Mutating a minibinder against a beta-lactamase

The target was a beta-lactamase from Campylobacterota, possibly a single domain of it: MKKFLLILPLLLFGADKPCTKCNLNKSQMKCEYYLIQKGDTSKAKECVFYADYLDQTKVYGKASWYYLLALKPKKAIEAAKKAIQMGENFAYEYLGDAYLILGDEEAAKKSYQLFKQKVGNTRFFIMHNFKVLSRIYNNFDAKKAEKMLQ

The starting design was this 90-residue minibinder: MSSDKEFDEALKKFKKNIVEEIEKFAKENPEFAPIAKKLIEVVKKTDNLDRIAQIMAYLSEKSPEAEENFIKVFFAFGGSSESFMRYLRQ

Predicted starting complex, target first:
């Protein structure tokens, strides 16, 4: 009886937000399909559109991940730092990812260690993120990232 | 335009696979069949991936077997931690 407040009614009867830019939902799905499933970096603009929307609406942690998919690691750093200031500690991973992509291994290691300290465990799903990034960034070393988290 | 046809087919398959897993859950859990039917209608109509992910996470809380199958379906489309796995971690 702990966390069943309004989840099911929201899922059944909650409306999708009225869409003044209806392609934003499709951009999220296209970003994930093309960048994650297909590794097709020519579709990165879909990730840019959705990441910019998230940044503008102050969903900074999520924006940081989509900026990584958008091939914009500097923007991912900016969004991750804002997310961290808001207490979104999972964004320490994205900060580390972006620093590693940019070749700043010391900042990357510090960021990954803060992720480990603040979040408390490394999930199998974070290893999935490393695999994704190694497909779309020539200079992302997933094995190095794994070692930095240990 | 022509580039979107590949995406449209992938999205159709993704939604079909989700609906099939919801139907399987409903068959194994008859008391949830009316809710599952309504969730299927939402999946078919929505363009919101977060809403789809939340539906999958809701059913995953009810069944570890459903969770495993939803993870497979989601990764077959192109899942990421921010789209589905984040809802499962808490």
């Amino acid at each position: 009886m702990k966390k069943f407040l309004l989840i099911l009614p929201l899922l059944l009867f909650g409306a999708d937000k009225p869409c003044t830019k209806c392609n934003l939902n499709k951009s999220q799905m296209k970003c994930e399909y093309y960048l994650i499933q297909k590794g097709d970096t020519s579709k990165a603009k879909e990730c840019v559109f959705y990441a910019d929307y998230l940044d503008q609406t102050k969903v900074y942690g999520k924006a940081s991940w989509y900026y990584l998919l958008a091939l914009k690691p500097k923007k991912a750093i900016e969004a991750a730092k804002k997310a961290i200031q808001m207490g979104e500690n999972f964004a320490y991973e994205y900060l580390g990812d972006a620093y590693l992509i940019l070749g700043d291994e010391e900042a990357a290691k510090k960021s990954y260690q803060l992720f480990k300290q603040k979040v408390g465990n490394t999930r199998f799903f974070i290893m999935h993120n490393f695999k994704v990034l190694s497909r779309i960034y020539n200079n992302f070393d997933a094995k190095k990232a794994e070692k930095m988290l240990q | 335009m022509s580039s979107d046809k590949e995406f449209d087919e992938a999205l159709k398959k993704f939604k079909k696979n989700i609906v099939e897993e919801i139907e399987k859950f409903a068959k194994e859990n008859p008391e949830f069949a009316p809710i599952a039917k309504k969730l299927i209608e939402v999946v078919k109509k929505t363009d919101n991936l977060d809403r789809i992910a939340q539906i999958m996470a809701y059913l995953s809380e009810k069944s570890p077997e459903a969770e495993e199958n939803f993870i497979k379906v989601f990764f077959a489309f192109g899942g990421s931690s921010e789209s589905f796995m984040r809802y499962l971690r808490q």

All structures and binding effects here are model predictions, not experimental findings.

The first step combined the binder mutations Glu6Val, Ile71Leu, Phe74Lys and Ser83Tyr. Glu6, in helix 1, had a hydrogen bond to target Tyr33 and a salt bridge to target Lys38, while Ser83, in helix 5, hydrogen-bonded to target Glu32 and Tyr66. The other two made little or no contact. Predicted affinity worsened, so the starting design remained the template, the best design so far. Val6 only grazed the target and Tyr83 found no steady partner, so losing either set of polar bonds may have hurt.

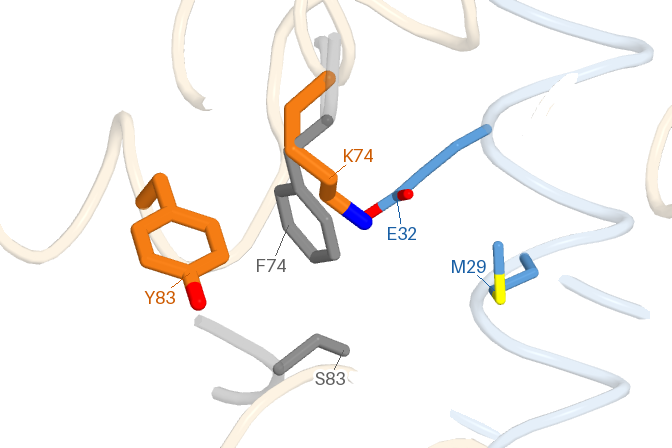
Ser83Tyr and Phe74Lys with target Met29 and Glu32, showing old side chains in gray, new ones in orange and target residues in blue. In every panel, a dashed line is a polar contact in that particular model; the text goes by what most predictions agree on, which may be fewer bonds.

The Asp50Leu variant was built next, replacing a helix 3 aspartate that hydrogen-bonded to target Gln28 and paired with target Lys62. It was predicted to be much the weaker binder. It could not be placed reliably on the target. Leucine is close to aspartate in size but cannot make either bond, which suggested that the carboxylate mattered.

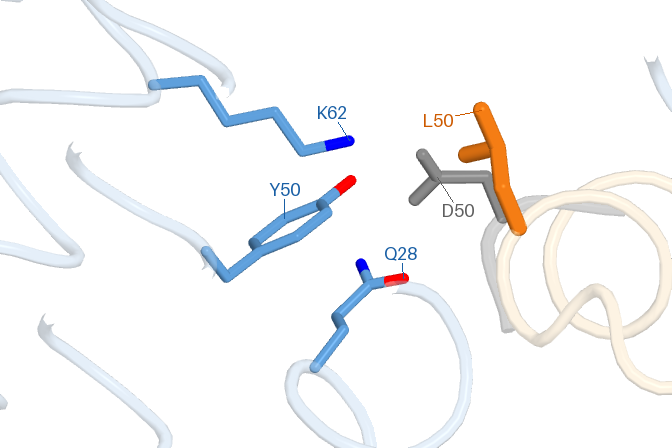
Asp50Leu, laid onto the earlier pose, with target Gln28, Tyr50 and Lys62.

Phe7Val, Ala10Leu and Gln54Tyr came together. Phe7 had nestled among target Met29, Lys30, Tyr33 and Tyr34, with Ala10 against target Tyr33 and Gln54 against target Leu11. The set was computed to be highly unfavorable for binding. No trustworthy complex emerged, although shrinking one helix 1 side chain while enlarging its neighbor could have spoiled the fit.

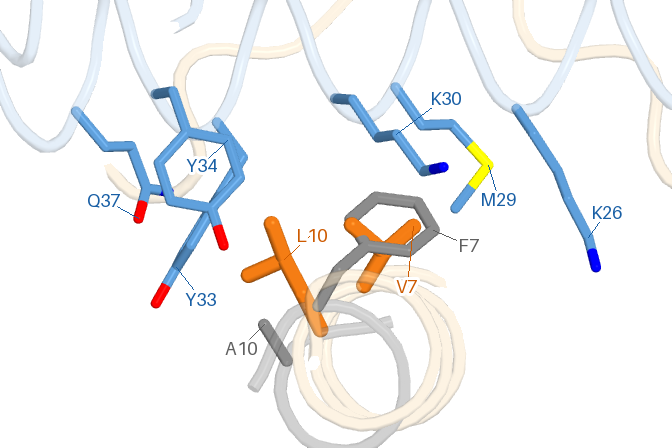
Phe7Val and Ala10Leu with target Met29, Lys30, Tyr33 and Tyr34.

The next step made Ala76Gly, Ser83Thr and Phe84Tyr. The backbone of Ala76 had bonded to target Gln37, and Ser83 to target Glu32 and Tyr66, while Phe84 had no lasting contact. The prediction flagged this variant as tighter, and it became the template. Tyr84 now lay against target Phe125, whereas Gly76 and Thr83 only brushed their partners. The added aromatic packing was a plausible cause, but no mutation was tested alone.

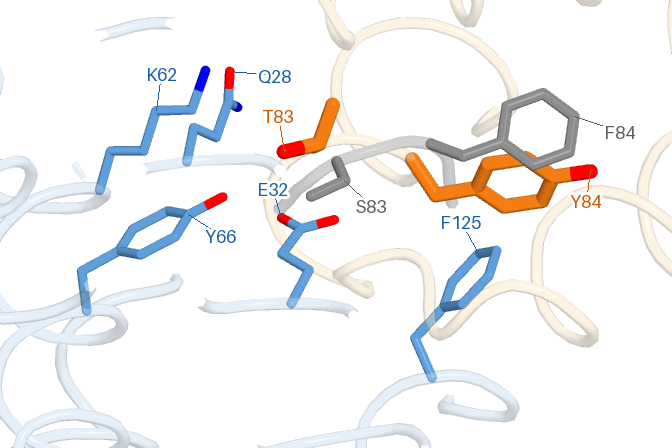
Ser83Thr and Phe84Tyr with target Glu32, Tyr66 and Phe125.

Phe7Val was then tried by itself, removing the ring that sat among target Met29, Lys30, Tyr33 and Tyr34. Modelled affinity fell. Valine reached the same residues, but presumably filled the space between them less completely.

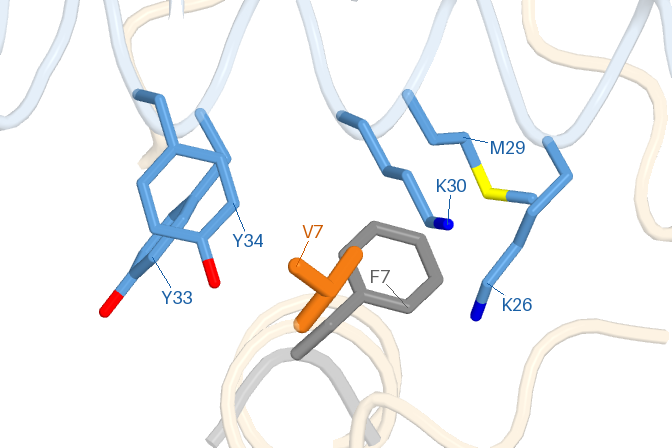
Phe7Val with target Met29, Lys30, Tyr33 and Tyr34.

Another variant carried Ala36Leu, Glu61His, Thr83Ile and Arg89Tyr. Ala36 and Glu61 lacked steady partners, Thr83 skimmed the patch around target Glu32, and Arg89 rested on target Phe90. It was predicted to bind neither more strongly nor more weakly, and was not kept. His61 met target Phe4 and Tyr89 met target Phe125, but binder Glu82 lost its hydrogen bond to target Tyr94. Gains and losses may have cancelled.

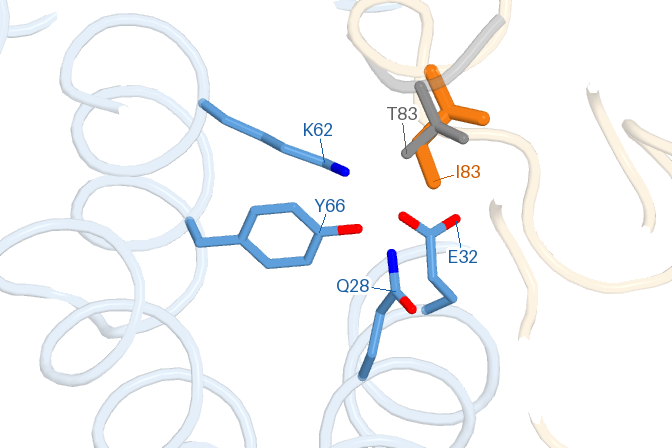
Thr83Ile with target Gln28, Glu32, Lys62 and Tyr66.

Glu6Phe, Glu82Gln and Arg86Glu followed. Glu6 had engaged target Tyr33, Tyr34 and Lys38, Glu82 had lain against target Lys62, Trp65 and Tyr94, and Arg86 had just reached that same Lys62. The combination was unfavorable for predicted binding. Glu86 gained a salt bridge to target Lys62, but Phe6 only grazed target Tyr33 and Gln82 kept only target Tyr94. The new charge pair apparently did not repay those losses.

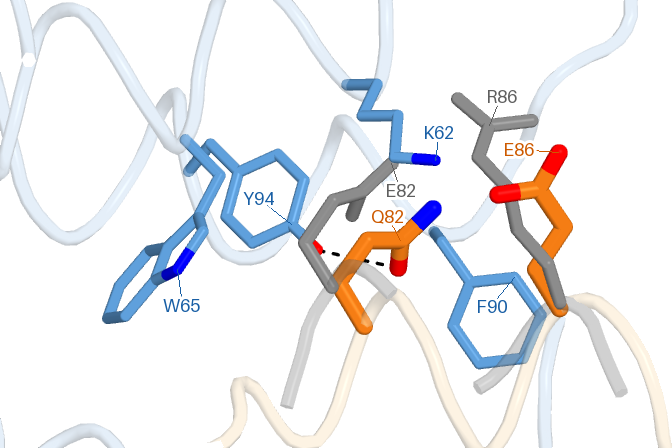
Glu82Gln and Arg86Glu with target Lys62, Trp65, Phe90 and Tyr94.

The next mutations were Glu6Ser, Phe7Ala, Asp47Pro and Glu82Leu. Glu6 and Phe7 had held the target helix around Tyr33, loop residue Asp47 lightly touched target Lys26, and Glu82 hydrogen-bonded to target Tyr94. The model marked this variant as looser than the template. The binder shifted, with Pro47 against target Asp16 and Asn25, and Leu82 against target Phe125. Ser6 lost the salt bridge and Ala7 no longer reached target Lys30 or Tyr34, so a reduced grip by helix 1 probably contributed.

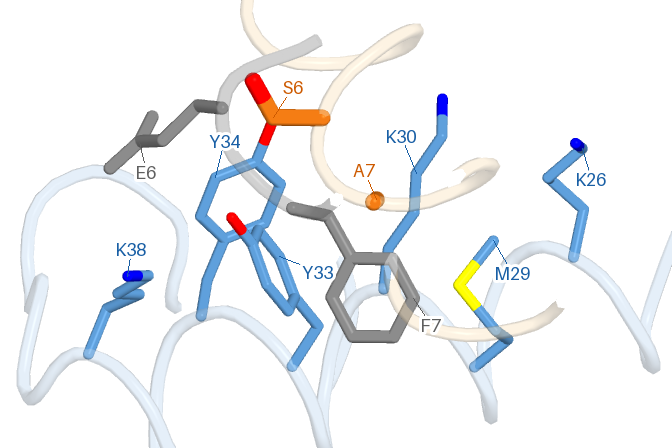
Phe7Ala and Glu6Ser with target Met29, Tyr33, Tyr34 and Lys38.

Then came Phe75Asp, Phe77Leu and Arg86Lys. In helix 4, Phe75 had leaned on target Phe124 and Phe125, and Phe77 on target Met29 and Tyr33, while Arg86 made only glancing contact. Predicted affinity dropped sharply. Asp75 left the aromatic patch, Leu77 kept only target Tyr33, and Lys86 had no stable partner. A carboxylate is a poor match for phenyl rings, which may explain part of the loss.

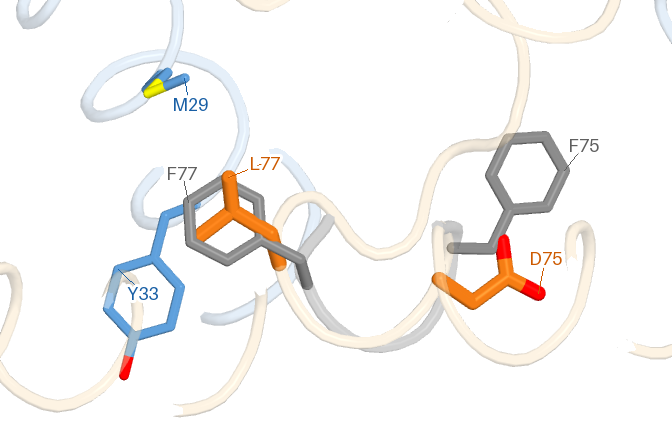
Phe77Leu and Phe75Asp with target Met29 and Tyr33.

A helix 3 variant was built with Leu49Thr, Asp50Trp and Ile52Val. Leu49 had fitted against target Gln28, Met29 and Glu32, Asp50 bonded to target Gln28 and Lys62, and Ile52 scarcely reached target Met29. This was computed to be a far weaker binder. Thr49 kept only target Met29, Val52 lost contact, and Trp50 lay on target Lys62 without the polar bonds. As with Asp50Leu, the missing carboxylate was a likely cause.

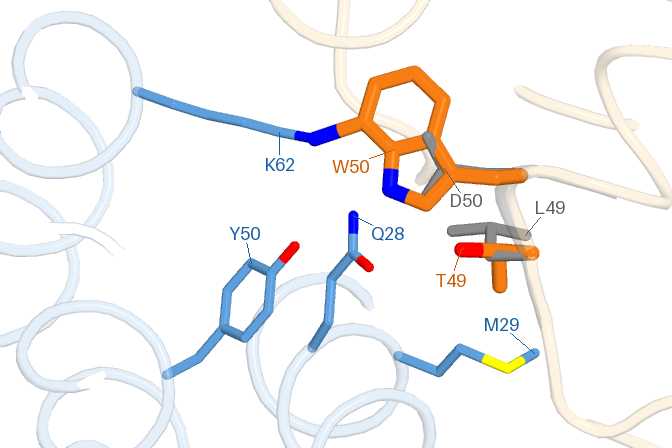
Asp50Trp and Leu49Thr with target Gln28, Met29, Tyr50 and Lys62.

Ala10Phe enlarged the small helix 1 residue facing target Tyr33. It was predicted to be unfavorable for binding. The ring reached target Tyr33 and Gln37, but binder Glu6 and Phe77 both stopped packing against that tyrosine. It seemed to gain its contacts by crowding out its neighbors.

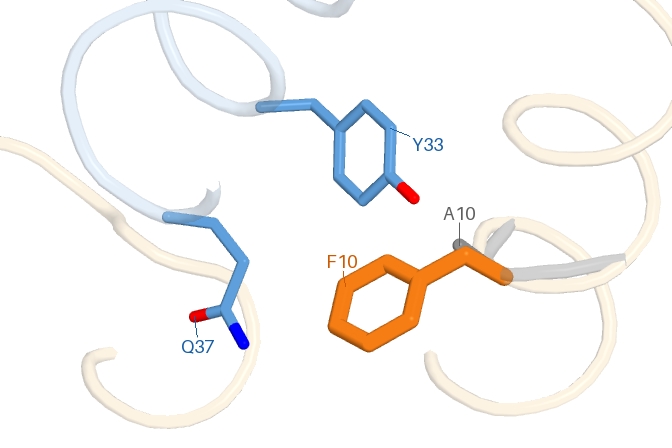
Ala10Phe with target Tyr33 and Gln37.

Met56Gly removed a helix 3 side chain with no steady hold on the target. The variant was flagged as tighter in the prediction and became the new template. Gly56 made no contact either, and none changed elsewhere, so the contacts did not explain the gain.

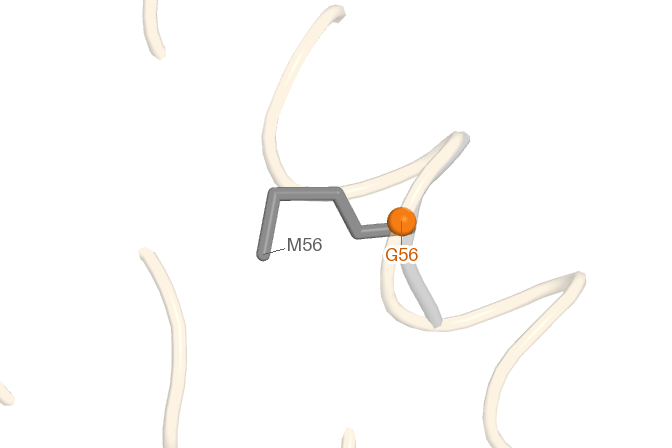
Met56Gly, with no target residue close enough to draw.

Glu28Lys reversed a charge in helix 1, away from the interface. Predicted affinity was maintained, and the template stayed. Lys28 also had no target partner, which was probably why the charge mattered little.

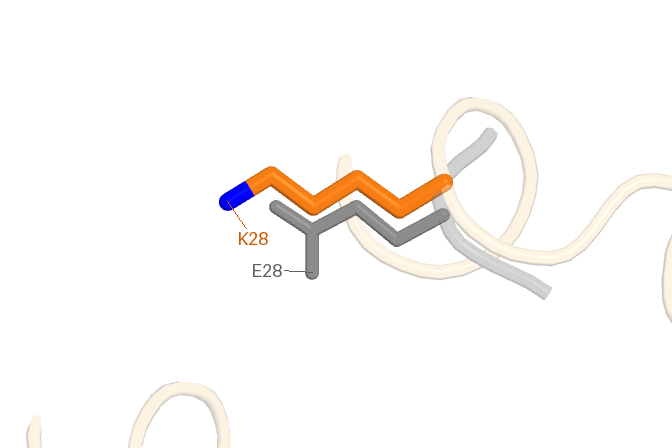
Glu28Lys, with no target residue nearby.

The Arg51Leu variant replaced a helix 3 arginine that paired with target Asp16 and hydrogen-bonded to the backbone of target Leu11 and Leu12. As modelled, it was neither stronger nor weaker, and it was set aside. Leu51 merely brushed target Leu11, while binder Asp47 gained a salt bridge to target Lys26. Perhaps that compensated, or perhaps the arginine's bonds were worth little more than bonds to water.

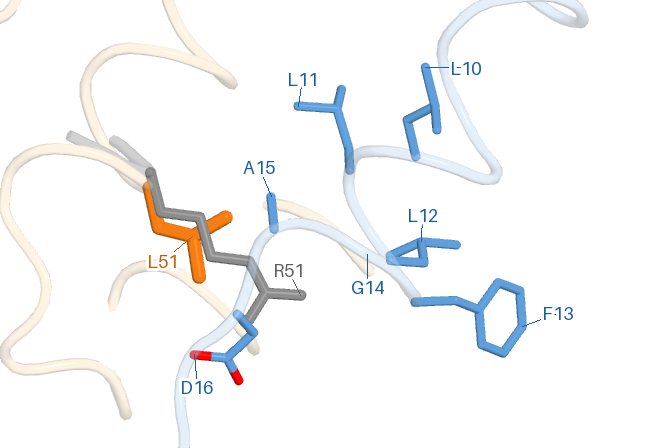
Arg51Leu with target Leu11, Leu12, Gly14 and Asp16.

The following step joined Glu6Ile, Phe75Asp, Gly76Asn and Ser81Thr. Glu6 had bonded to target Tyr33 and Lys38, and Phe75 covered target Phe124, Phe125 and His128. Gly76 grazed target Gln37, and Ser81 hydrogen-bonded to target Asn129. The set was strongly unfavorable for computed binding. Asn76 gained a backbone bond to target Gln37, but the other three lost most or all of their contacts. Phe75Asp had again accompanied a large decline, making it a suspect, though it was never isolated.

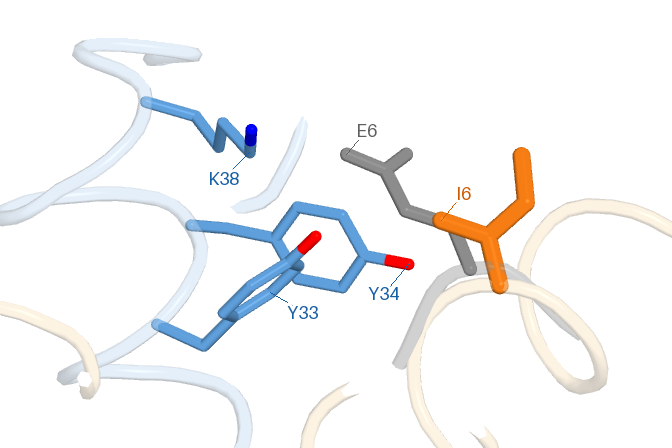
Glu6Ile with target Tyr33, Tyr34 and Lys38.

Phe7Lys, Leu49Lys, Gly79Met and Met85Val were made together. Phe7 and Leu49 had both pressed on target Met29, the loop backbone at Gly79 bonded to target Glu32 and His128, and Met85 touched target Phe90 and Phe125. The prediction pointed to far looser binding than the template's. It gave no dependable arrangement to inspect, but putting lysines at hydrophobic packing sites was plausibly costly.

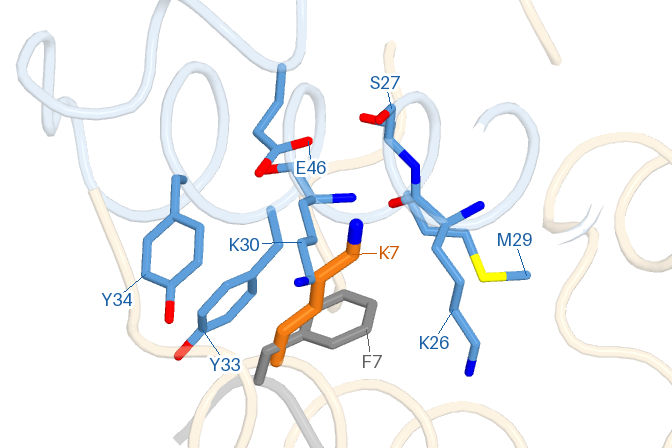
Phe7Lys, laid onto the earlier pose, with target Met29, Lys30, Tyr33 and Tyr34.

Next were Leu11Val, Phe32Leu and Arg89Asn. Leu11 had touched target Met29 and Arg89 target Phe90, while Phe32 had no regular partner. Expected affinity held level, and the template was unchanged. Val11 still reached the methionine and Asn89 only skimmed the ring, suggesting that neither position needed its full length.

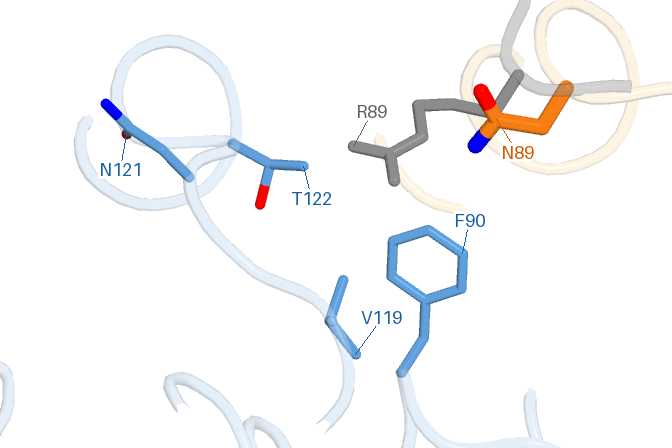
Arg89Asn with target Phe90, Val119, Asn121 and Thr122.

A variant with Leu11Val, Ala36Leu, Gln54Ala and Tyr87Ala was built from the template. Leu11 had rested on target Met29, Ala36 was out of contact, and Gln54 and Tyr87 lightly touched target Leu11 and Lys62, respectively. It was the stronger binder by prediction and became the template. The mutated residues gained no contacts, but binder Phe14 reached target Met29 and binder Ser81 bonded to the backbone of target Phe125. Since Leu11Val and Ala36Leu had appeared in neutral sets, trimming positions 54 and 87 may have helped the binder settle, though that remained untested.

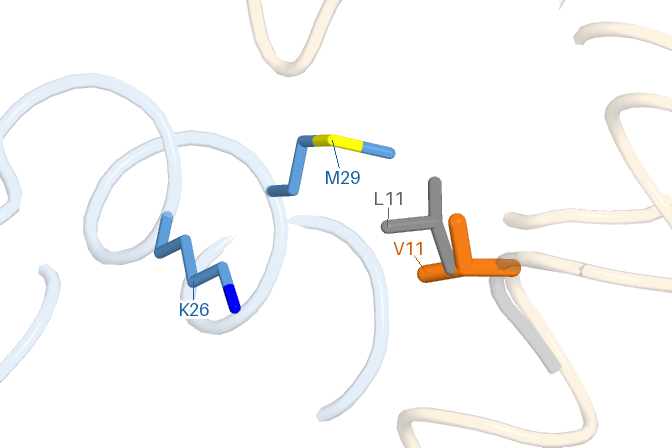
Leu11Val with target Lys26 and Met29.

Glu6Tyr, Lys38Gln, Arg51Lys and Lys62Asp were then made in the binder. Glu6 had bonded to target Tyr33 and Lys38, and Arg51 to target Asp16 and nearby backbone. The binder's own Lys38 grazed target Leu12, and its Lys62 had no partner. These mutations were predicted to be very unfavorable. The binder shifted, with Asp62 bonding to the backbone of target Met1, and Tyr6 and Lys51 both lacked the earlier salt bridges. Because Arg51Leu had been tolerated, the loss of Glu6 or the shift seemed the likelier cause.

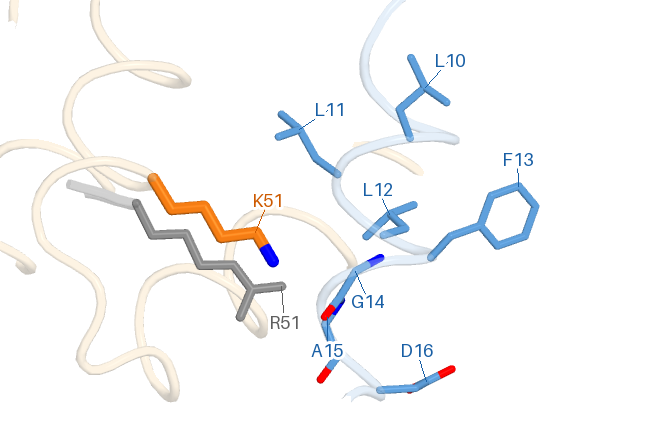
Arg51Lys with target Leu11, Leu12, Gly14 and Asp16.

The best design overall thus carried Leu11Val, Ala36Leu, Gln54Ala, Met56Gly, Ala76Gly, Ser83Thr, Phe84Tyr and Tyr87Ala. It was predicted to bind far better than the start, with a confidently modelled interface.

Its sequence was: MSSDKEFDEAVKKFKKNIVEEIEKFAKENPEFAPILKKLIEVVKKTDNLDRIAAIGAYLSEKSPEAEENFIKVFFGFGGSSETYMRALRQ

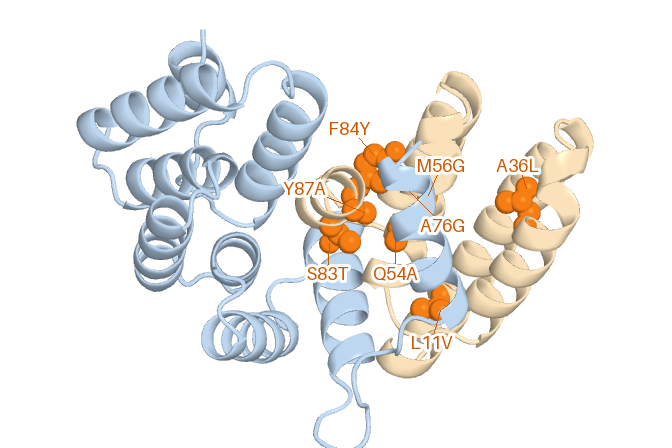
The whole final complex, with the target pale blue, the binder pale orange and side chains that differ from the start as orange spheres.

What did this target want from a binder? The predictions most clearly favored a large aromatic residue at binder position 7, among target Met29, Lys30, Tyr33 and Tyr34, a small residue at 10, and aspartate at 50 for target Gln28 and Lys62. Single mutations supported each of these, as well as the unexplained glycine at 56.

Less directly, the predictions favored glutamates at binder positions 6 and 82, for target Lys38 and Tyr94 respectively, and hydrophobic side chains at 49 and 77 around target Met29. They also favored aromatic rings at 75 and 84 against target Phe125, and a compact residue at 83. The changes to avoid were shrinking binder Phe7, crowding target Tyr33, putting charges into hydrophobic packing sites, and trading the binder's key interface carboxylates for nonpolar bulk.